Q: The target is an orphan protein from Pseudomonadota: MKLINSVIYSSFISYLFISATQAAADPICDVTAQSFAHIQQRHCTAGVQASQFLPQYCATIQDAQQFCEQVQNATNKSRTVQPDSRIRYDANLGMVVGTQQEKCARLIIKPNGEVVTQFPELNGAPGNCF

The starting minibinder is: QKSEEDREYERAYAAYQELKGKHPKLTLSTFLDIWKKIYDEALKKEPKPTKKTLAKIKKAAKKAAA

Here is the predicted structure of the unmutated complex.
């Protein structure tokens, strides 16, 4: 009396690592004390000849940090590498963020993620806020 | 429509290109860092940077390239 041997199937484990492995992702933006001082002085101060944030984007370093992450996470954005290797994002945020009713913003980071500046803009140069 | 930030970047880039010809070790990254620092300091005193502000930037950039 013999029992039938069980059939053993090796399953192919298909790896779904078919991503074209992304080039190293951009670092998460980092608003330092120096970054925040610059942003406040240039873009959160009445009378300065530059675009100005609404007050809620200017009160604390955490406000500025949340804003730069909002720009980096926006679905309606472009990314440009500048001649000095800084990374520029231009995003349409879909809401007014500046005192001239700007709905777009530019974020500029160094390759290490350090925020150089961020500011509201009207028409998302180069053209991504239309 | 060109923002004031775009106009400032264009002015800074043009100034760098003038200096790079005589100061080939000067990098754009170094120049823009110097520009930002001196421009921000000038804005504490006046609503617009002056010809003296640009002269300060160029002097500091030449020193950094030496």
């Amino acid at each position: 009396m013999k029992l039938i041997n069980s059939v053993i199937y090796s399953s192919f484990i298909s790896y779904l690592f078919i991503s074209a492995t992304q080039a190293a992702a951009d670092p998460i933006c980092d608003v330092t004390a120096q970054s925040f001082a610059h942003i406040q002085q240039r873009h959160c101060t009445a009378g300065v000849q530059a675009s100005q944030f609404l007050p809620q984007y200017c009160a604390t370093i955490q406000d500025a940090q949340q804003f730069c992450e909002q720009v980096q996470n926006a679905t309606n954005k472009s990314r440009t590498v500048q001649p000095d290797s800084r990374i520029r994002y231009d995003a349409n945020l879909g809401m007014v963020v500046g005192t001239q009713q700007e709905k777009c913003a530019r974020l500029i980071i160094k390759p290490n993620g350090e925020v150089v500046t961020q500011f509201p803009e009207l028409n998302g140069a180069p053209g991504n806020c239309f | 429509q060109k923002s004031e930030e775009d106009r400032e970047y264009e002015r800074a880039y043009a100034a760098y290109q003038e200096l790079k010809g005589k100061h080939p070790k000067l990098t754009l990254s170094t120049f823009l860092d110097i520009w930002k620092k001196i421009y921000d300091e000038a804005l504490k005193k006046e609503p617009k940077p002056t010809k003296k502000t640009l002269a300060k930037i160029k002097k500091a950039a030449k020193k950094a390239a030496a």

A: Every structure and effect on binding here is a computed estimate, plausible perhaps, but not measured.

Q: What does changing the binder's glutamate 5 to valine do?

A: Glu5, in helix 1, rests against the target's His43 and Phe119 and hydrogen-bonds to both the side chain and the backbone of its Ser51. The edit is predicted to be very harmful. No reliable pose emerges, probably because valine is shorter and cannot make those hydrogen bonds.

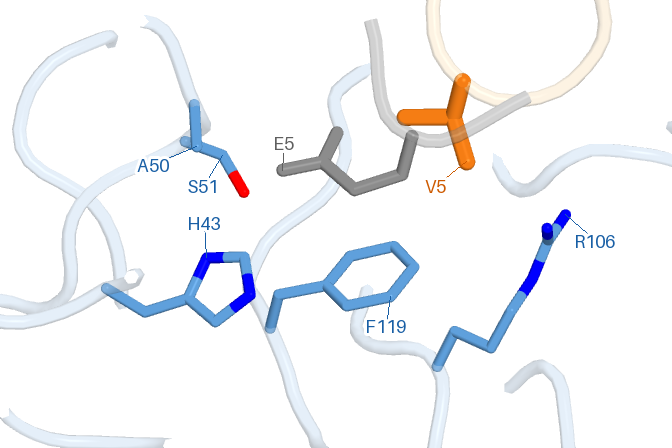
Glutamate 5 (gray) to valine (orange), overlaid on the earlier pose, with target His43, Ser51 and Phe119 (blue). In every panel, a dashed line is a polar contact in that particular model; the text follows the consensus of the predictions, so the two can differ.

Q: What about serine 29 to aspartate, in helix 2?

A: Ser29 only grazes the target's Asp84 and Arg86. This mutant is predicted to bind better and becomes the incumbent, the design that further edits build on. Asp29 forms a salt bridge and a backbone hydrogen bond with Arg86, so charge pairing likely explains the gain.

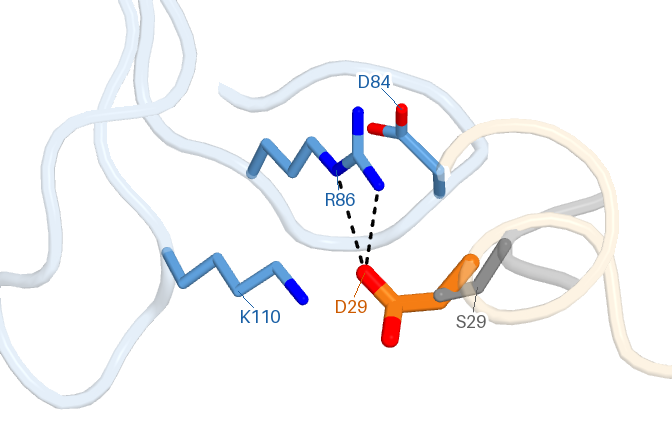
Serine 29 to aspartate, with target Asp84, Arg86 and Lys110.

Q: And leucine 28 to arginine with lysine 36 to isoleucine?

A: In helix 2, Leu28 lies against target Pro83 and Asp84, while Lys36 touches target His38 and hydrogen-bonds to the backbone of target Val116. The mutant is predicted to bind much worse. Arg28 loses Pro83 and sits near the target's positive Arg86, and Ile36 keeps only His38. Repulsion and the missing hydrogen bond may both contribute.

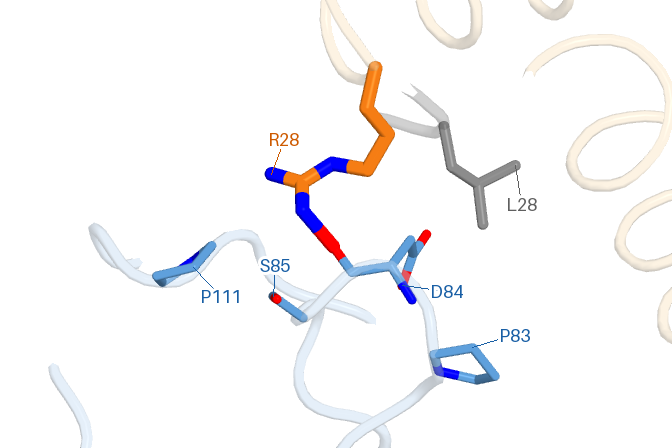
Leucine 28 to arginine, with target Pro83 and Asp84.

Q: How does glutamate 8 to arginine fare with tyrosine 13 to methionine?

A: In helix 1, Glu8 forms a salt bridge with target Arg42, and Tyr13 brushes target Pro83. Together the edits are predicted to be very harmful, leaving no dependable pose. Placing a positive charge opposite Arg42 is a plausible cause, though its effect is not isolated.

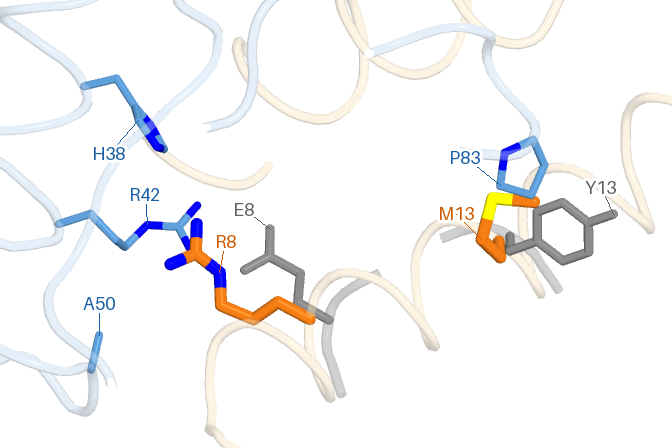
Glutamate 8 to arginine and tyrosine 13 to methionine, overlaid on the earlier pose, with target Arg42 and Pro83.

Q: Suppose we change glutamine 1 to asparagine and tyrosine 13 to isoleucine?

A: At the binder's tip, the backbone of Gln1 hydrogen-bonds to target Asn123; Tyr13 skims target Pro83. This mutant is predicted to bind worse. Asn1 hardly reaches Asn123, Ile13 has no stable contact, and binder Asp40 loses its backbone hydrogen bond to target Gln41. These small losses may add up.

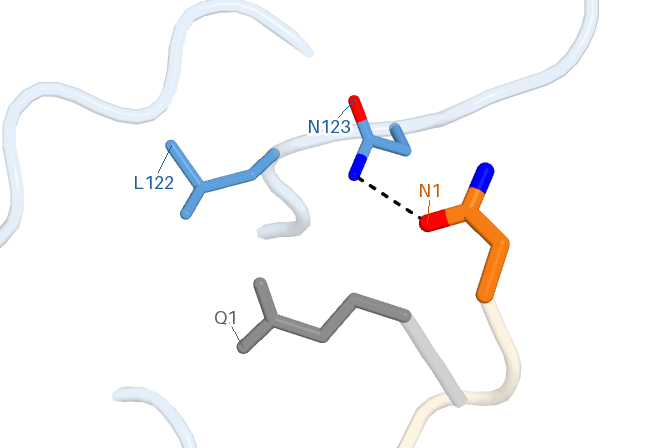
Glutamine 1 to asparagine, with target Leu122 and Asn123.

Q: What of alanine 55 to lysine with lysine 59 to alanine?

A: Both sit in helix 3, without lasting target contact. The pair is predicted to be helpful and is carried forward. Neither new residue engages the target, and binder Glu4 stops touching target Gln49, so the contacts do not explain the gain.

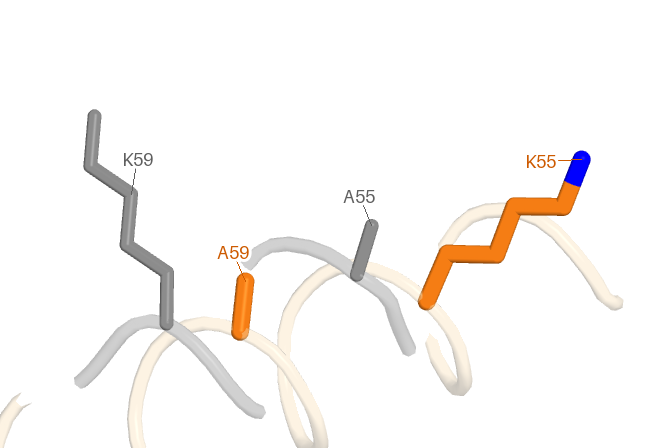
Alanine 55 to lysine and lysine 59 to alanine, with no target residue close enough to draw.

Q: And tyrosine 9 to lysine with aspartate 33 to tryptophan?

A: Tyr9, in helix 1, leans on target Gln82; Asp33, in helix 2, forms salt bridges with target Arg86 and Lys110. The mutant is predicted to bind far worse and cannot be placed with confidence. Removing an acid while adding bulk and positive charge probably suits this basic patch poorly.

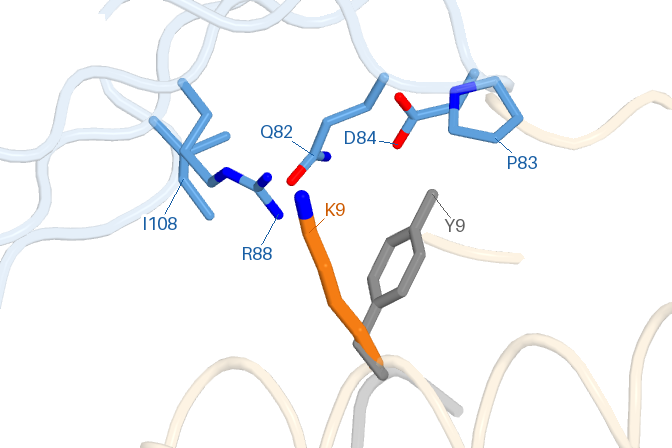
Tyrosine 9 to lysine, overlaid on the earlier pose, with target Gln82, Asp84 and Arg88.

Q: What happens with aspartate 6 to glutamate and leucine 28 to phenylalanine?

A: Asp6, in helix 1, pairs with target Arg106, and Leu28 sits against target Pro83 and Asp84. This combination is predicted to be very harmful. Glu6 keeps the salt bridge, while Phe28 trades Pro83 for target Arg86. The larger side chains may shift how the binder sits.

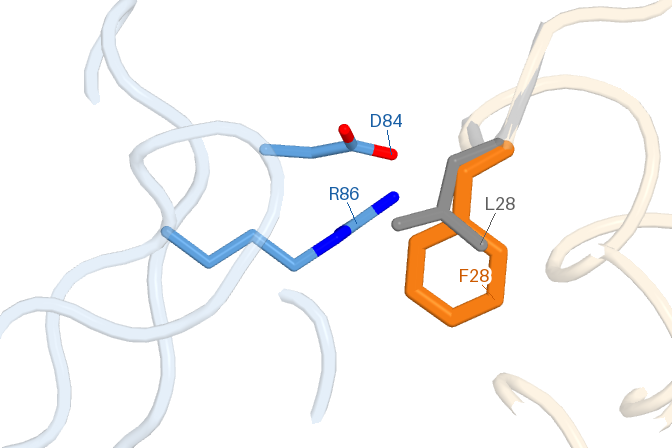
Leucine 28 to phenylalanine, the old binder overlaid on the new pose, with target Asp84 and Arg86.

Q: How about aspartate 33 to asparagine alone?

A: Asp33 bridges to the target's Arg86 and Lys110. With asparagine, the design is predicted to bind much worse. Both bridges vanish, Asn33 hydrogen-bonds to target Gln34 instead, and binder Leu28, Asp29 and Leu32 lose contacts too. Since the two side chains are similar in size, the negative charge seems to be what holds this stretch in place.

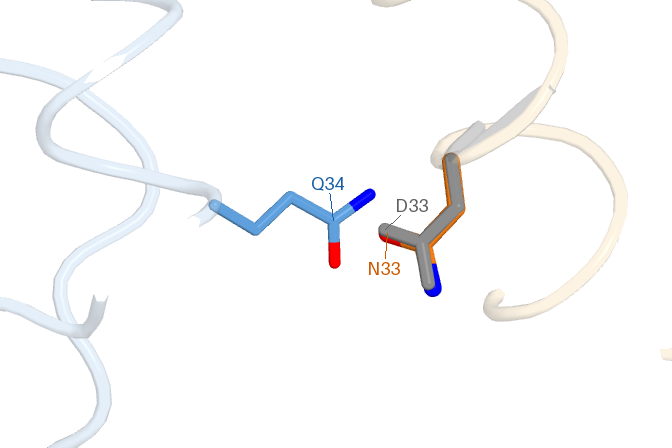
Aspartate 33 to asparagine, the old binder overlaid on the new pose, with target Gln34.

Q: What follows from glutamate 8 to isoleucine with leucine 32 to alanine?

A: Glu8 pairs with target Arg42, and Leu32, in helix 2, presses against target Asp84 and Arg86. These edits are predicted to be very harmful, and the pose becomes uncertain. Either the lost charge or the lost bulk could be responsible.

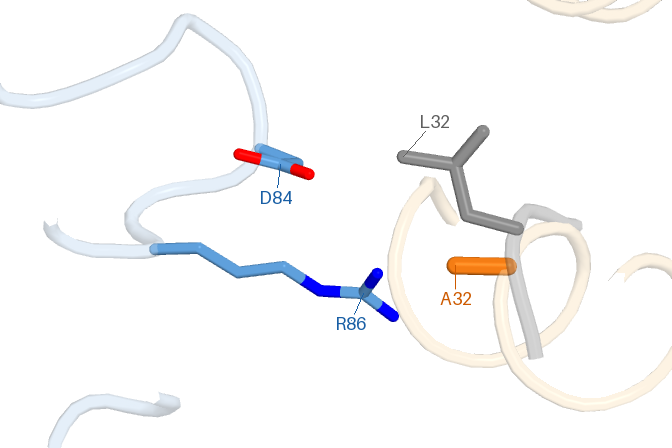
Leucine 32 to alanine, overlaid on the earlier pose, with target Asp84 and Arg86.

Q: And lysine 36 to arginine with proline 47 to leucine?

A: Lys36 touches target His38 and bonds to the backbone of target Val116; Pro47, in the loop after helix 2, grazes target Gly47 and Gln49. Predicted to bind better, this mutant becomes the incumbent. Arg36 keeps both contacts and Leu47 merely brushes target Gly47. Binder Tyr9 gains a hydrogen bond to target Asp84, which may contribute, but neither edit can be credited alone.

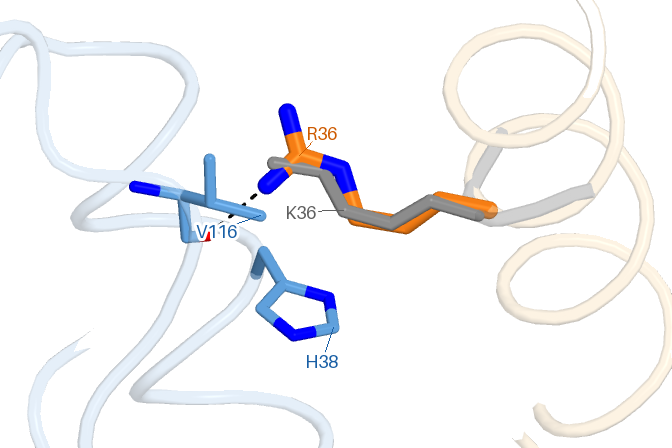
Lysine 36 to arginine, with target His38 and Val116.

Q: What about glutamine 1 to glycine with arginine 36 to lysine?

A: Gln1 now has no stable contact, while Arg36 holds target His38 and Val116. The pair is predicted to be harmful. The backbone of Gly1 bonds to target Asn123 and Lys36 keeps both partners, but binder Tyr9 loses its bond to target Asp84. That hints at an indirect advantage for arginine, although glycine could also loosen the start of helix 1.

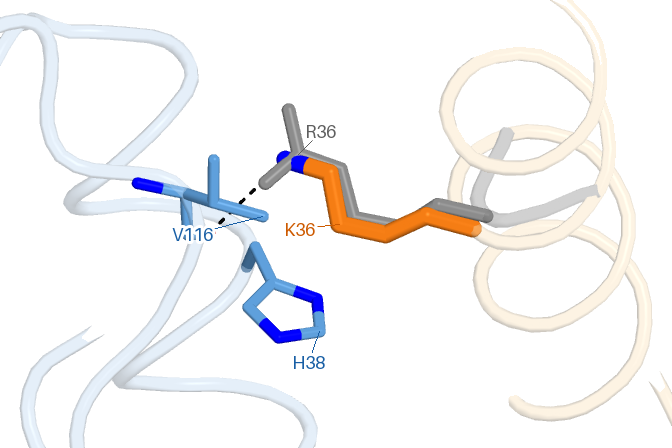
Arginine 36 to lysine, with target His38 and Val116.

Q: How do arginine 36 to threonine and aspartate 40 to asparagine fare?

A: Arg36 contacts target His38 and Val116. One turn along, Asp40 hydrogen-bonds to the target's His38 and Gln41 and forms a salt bridge with its Arg42. The mutant is predicted to bind far worse. Both new residues retain only His38, likely because threonine lacks the reach and asparagine the charge.

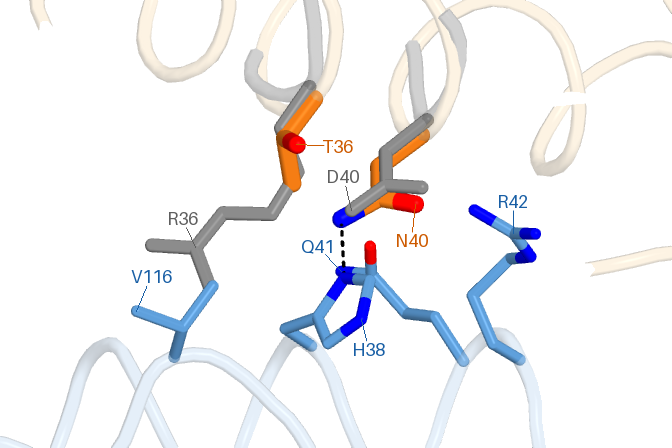
Arginine 36 to threonine and aspartate 40 to asparagine, with target His38, Gln41, Arg42 and Val116.

Q: What comes of aspartate 29 to serine with glutamate 46 to alanine?

A: Asp29 now forms salt bridges with both target Arg86 and Lys110, whereas Glu46, in the loop, has no lasting partner. The combination is predicted to be very harmful. Ser29 only skims target Asp84 and Arg86, and Ala46 stays clear of the target. The lost salt bridges are the likely cause, in keeping with the earlier gain from aspartate alone.

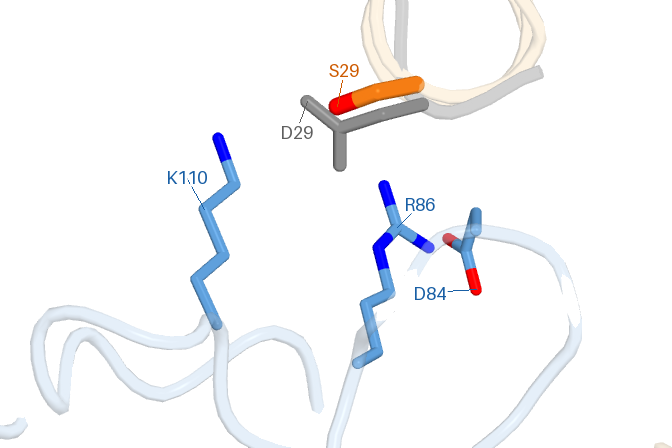
Aspartate 29 to serine, with target Asp84, Arg86 and Lys110.

Q: And leucine 43 to serine with lysine 44 to leucine?

A: These loop residues rest on target Arg42 and Gln41, respectively. The edits are predicted to be helpful and join the incumbent. Ser43 scarcely reaches Gln41 and Leu44 has no steady partner. However, binder Lys45 now lies against target Val48 and makes a backbone-to-backbone hydrogen bond with target Gln49, while binder Leu47 takes over on Arg42. The loop seems to settle into a better fit.

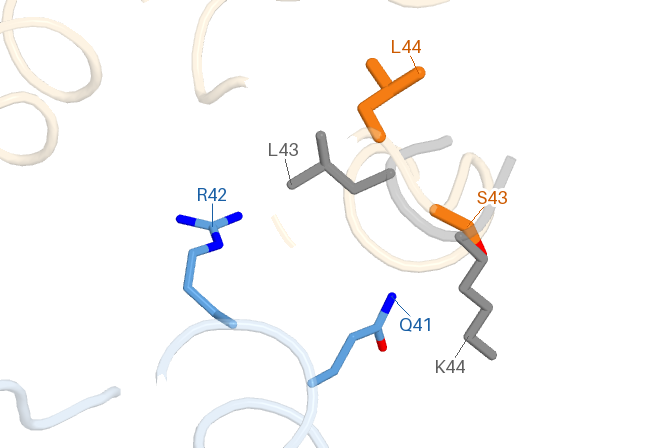
Leucine 43 to serine and lysine 44 to leucine, with target Gln41 and Arg42.

Q: What does glutamate 5 to threonine do?

A: Glu5 still lies against target His43 and Phe119 and bonds to target Ser51. With threonine, the binder is predicted to bind far worse, and no trustworthy pose appears. Threonine can form hydrogen bonds, but like valine it is uncharged and probably too short for this site.

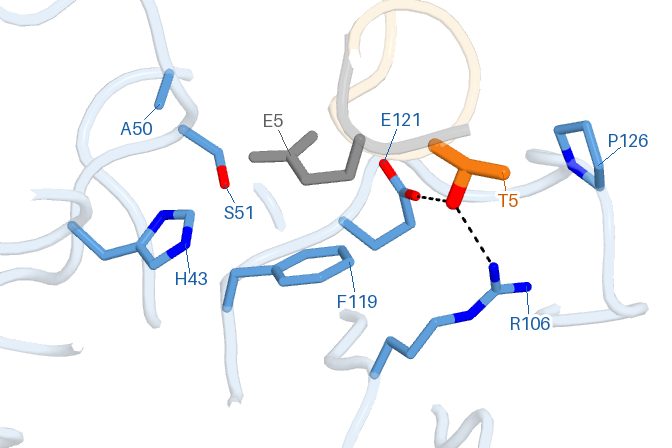
Glutamate 5 to threonine, overlaid on the earlier pose, with target His43, Ser51 and Phe119.

Q: How about arginine 36 to histidine with glutamate 46 to aspartate?

A: Arg36 rests on target His38 and bonds to the backbone of target Val116; Glu46 now brushes target Gln49. These edits are predicted to be very harmful. Asp46 grazes Gln49 much as before, but His36 keeps only His38. Like isoleucine and threonine, it misses the Val116 bond, which suggests that reach matters here.

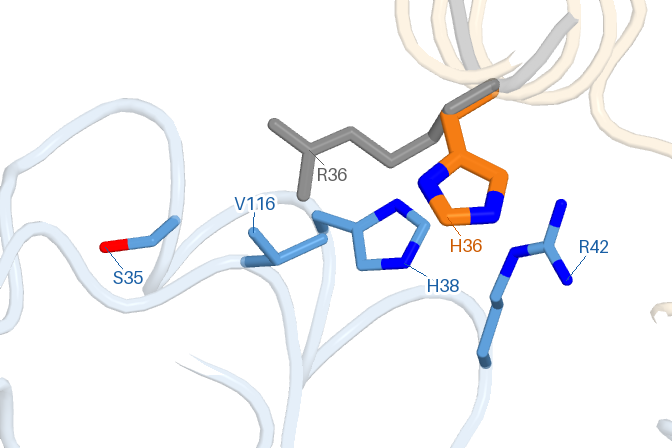
Arginine 36 to histidine, with target His38 and Val116.

Q: And glutamine 1 to serine with tyrosine 9 to tryptophan?

A: Gln1 lightly touches target Asn123, and Tyr9 hydrogen-bonds to target Asp84. This mutant is predicted to bind much worse, with an uncertain pose. Tryptophan is bulkier and lacks tyrosine's hydroxyl, a plausible cause, though the serine may share the blame.

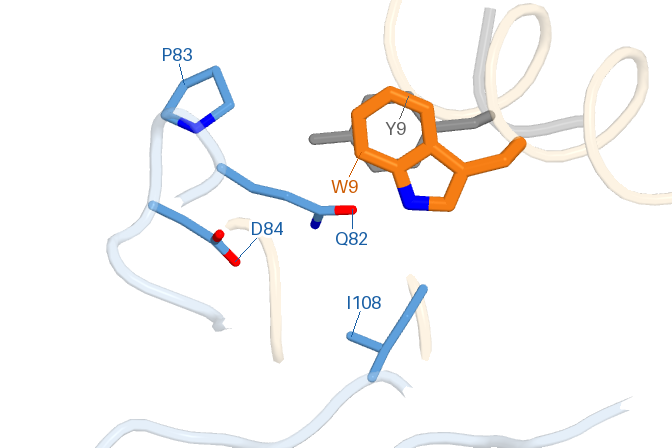
Tyrosine 9 to tryptophan, overlaid on the earlier pose, with target Gln82, Pro83, Asp84 and Ile108.

Q: Which design comes out best overall?

A: The last incumbent, predicted to bind far better than the start, carries Asp29, Arg36, Ser43, Leu44, Leu47, Lys55 and Ala59. Its sequence is: QKSEEDREYERAYAAYQELKGKHPKLTLDTFLDIWRKIYDEASLKELKPTKKTLKKIKAAAKKAAA

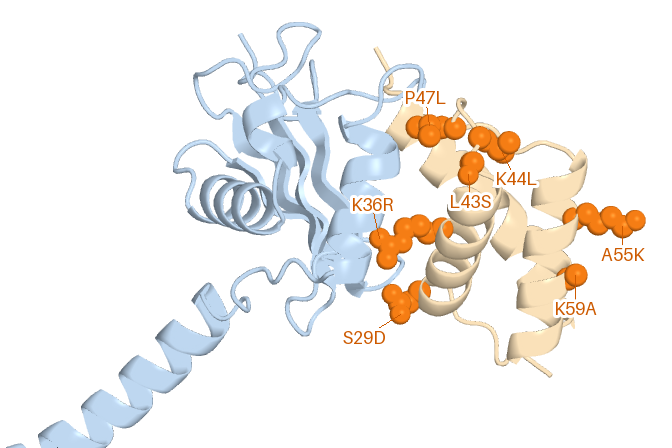
The final complex, with the target pale blue, the binder pale orange and the changed side chains as orange spheres.

Q: So what does this target want from a binder?

A: The predictions favor acids facing its basic residues: binder Asp29 and Asp33 against target Arg86 and Lys110, binder Glu8 and Asp40 against target Arg42, and binder Asp6 against target Arg106. Binder Glu5 supplies the length and hydrogen bonding to reach target Ser51. Positions 5, 29 and 33 have the clearest support, since the others change only in pairs.

The predictions also favor leucines at 28 and 32 and tyrosine at 9 around target Asp84, a long hydrogen-bond donor such as arginine at 36 for target Val116, and a loop that lays binder Lys45 and Leu47 against the target. They argue against neutralizing the interface acids, putting positive charges beside the target's arginines, shortening the side chain at 5, 32 or 36, and adding bulk at 9 or 28.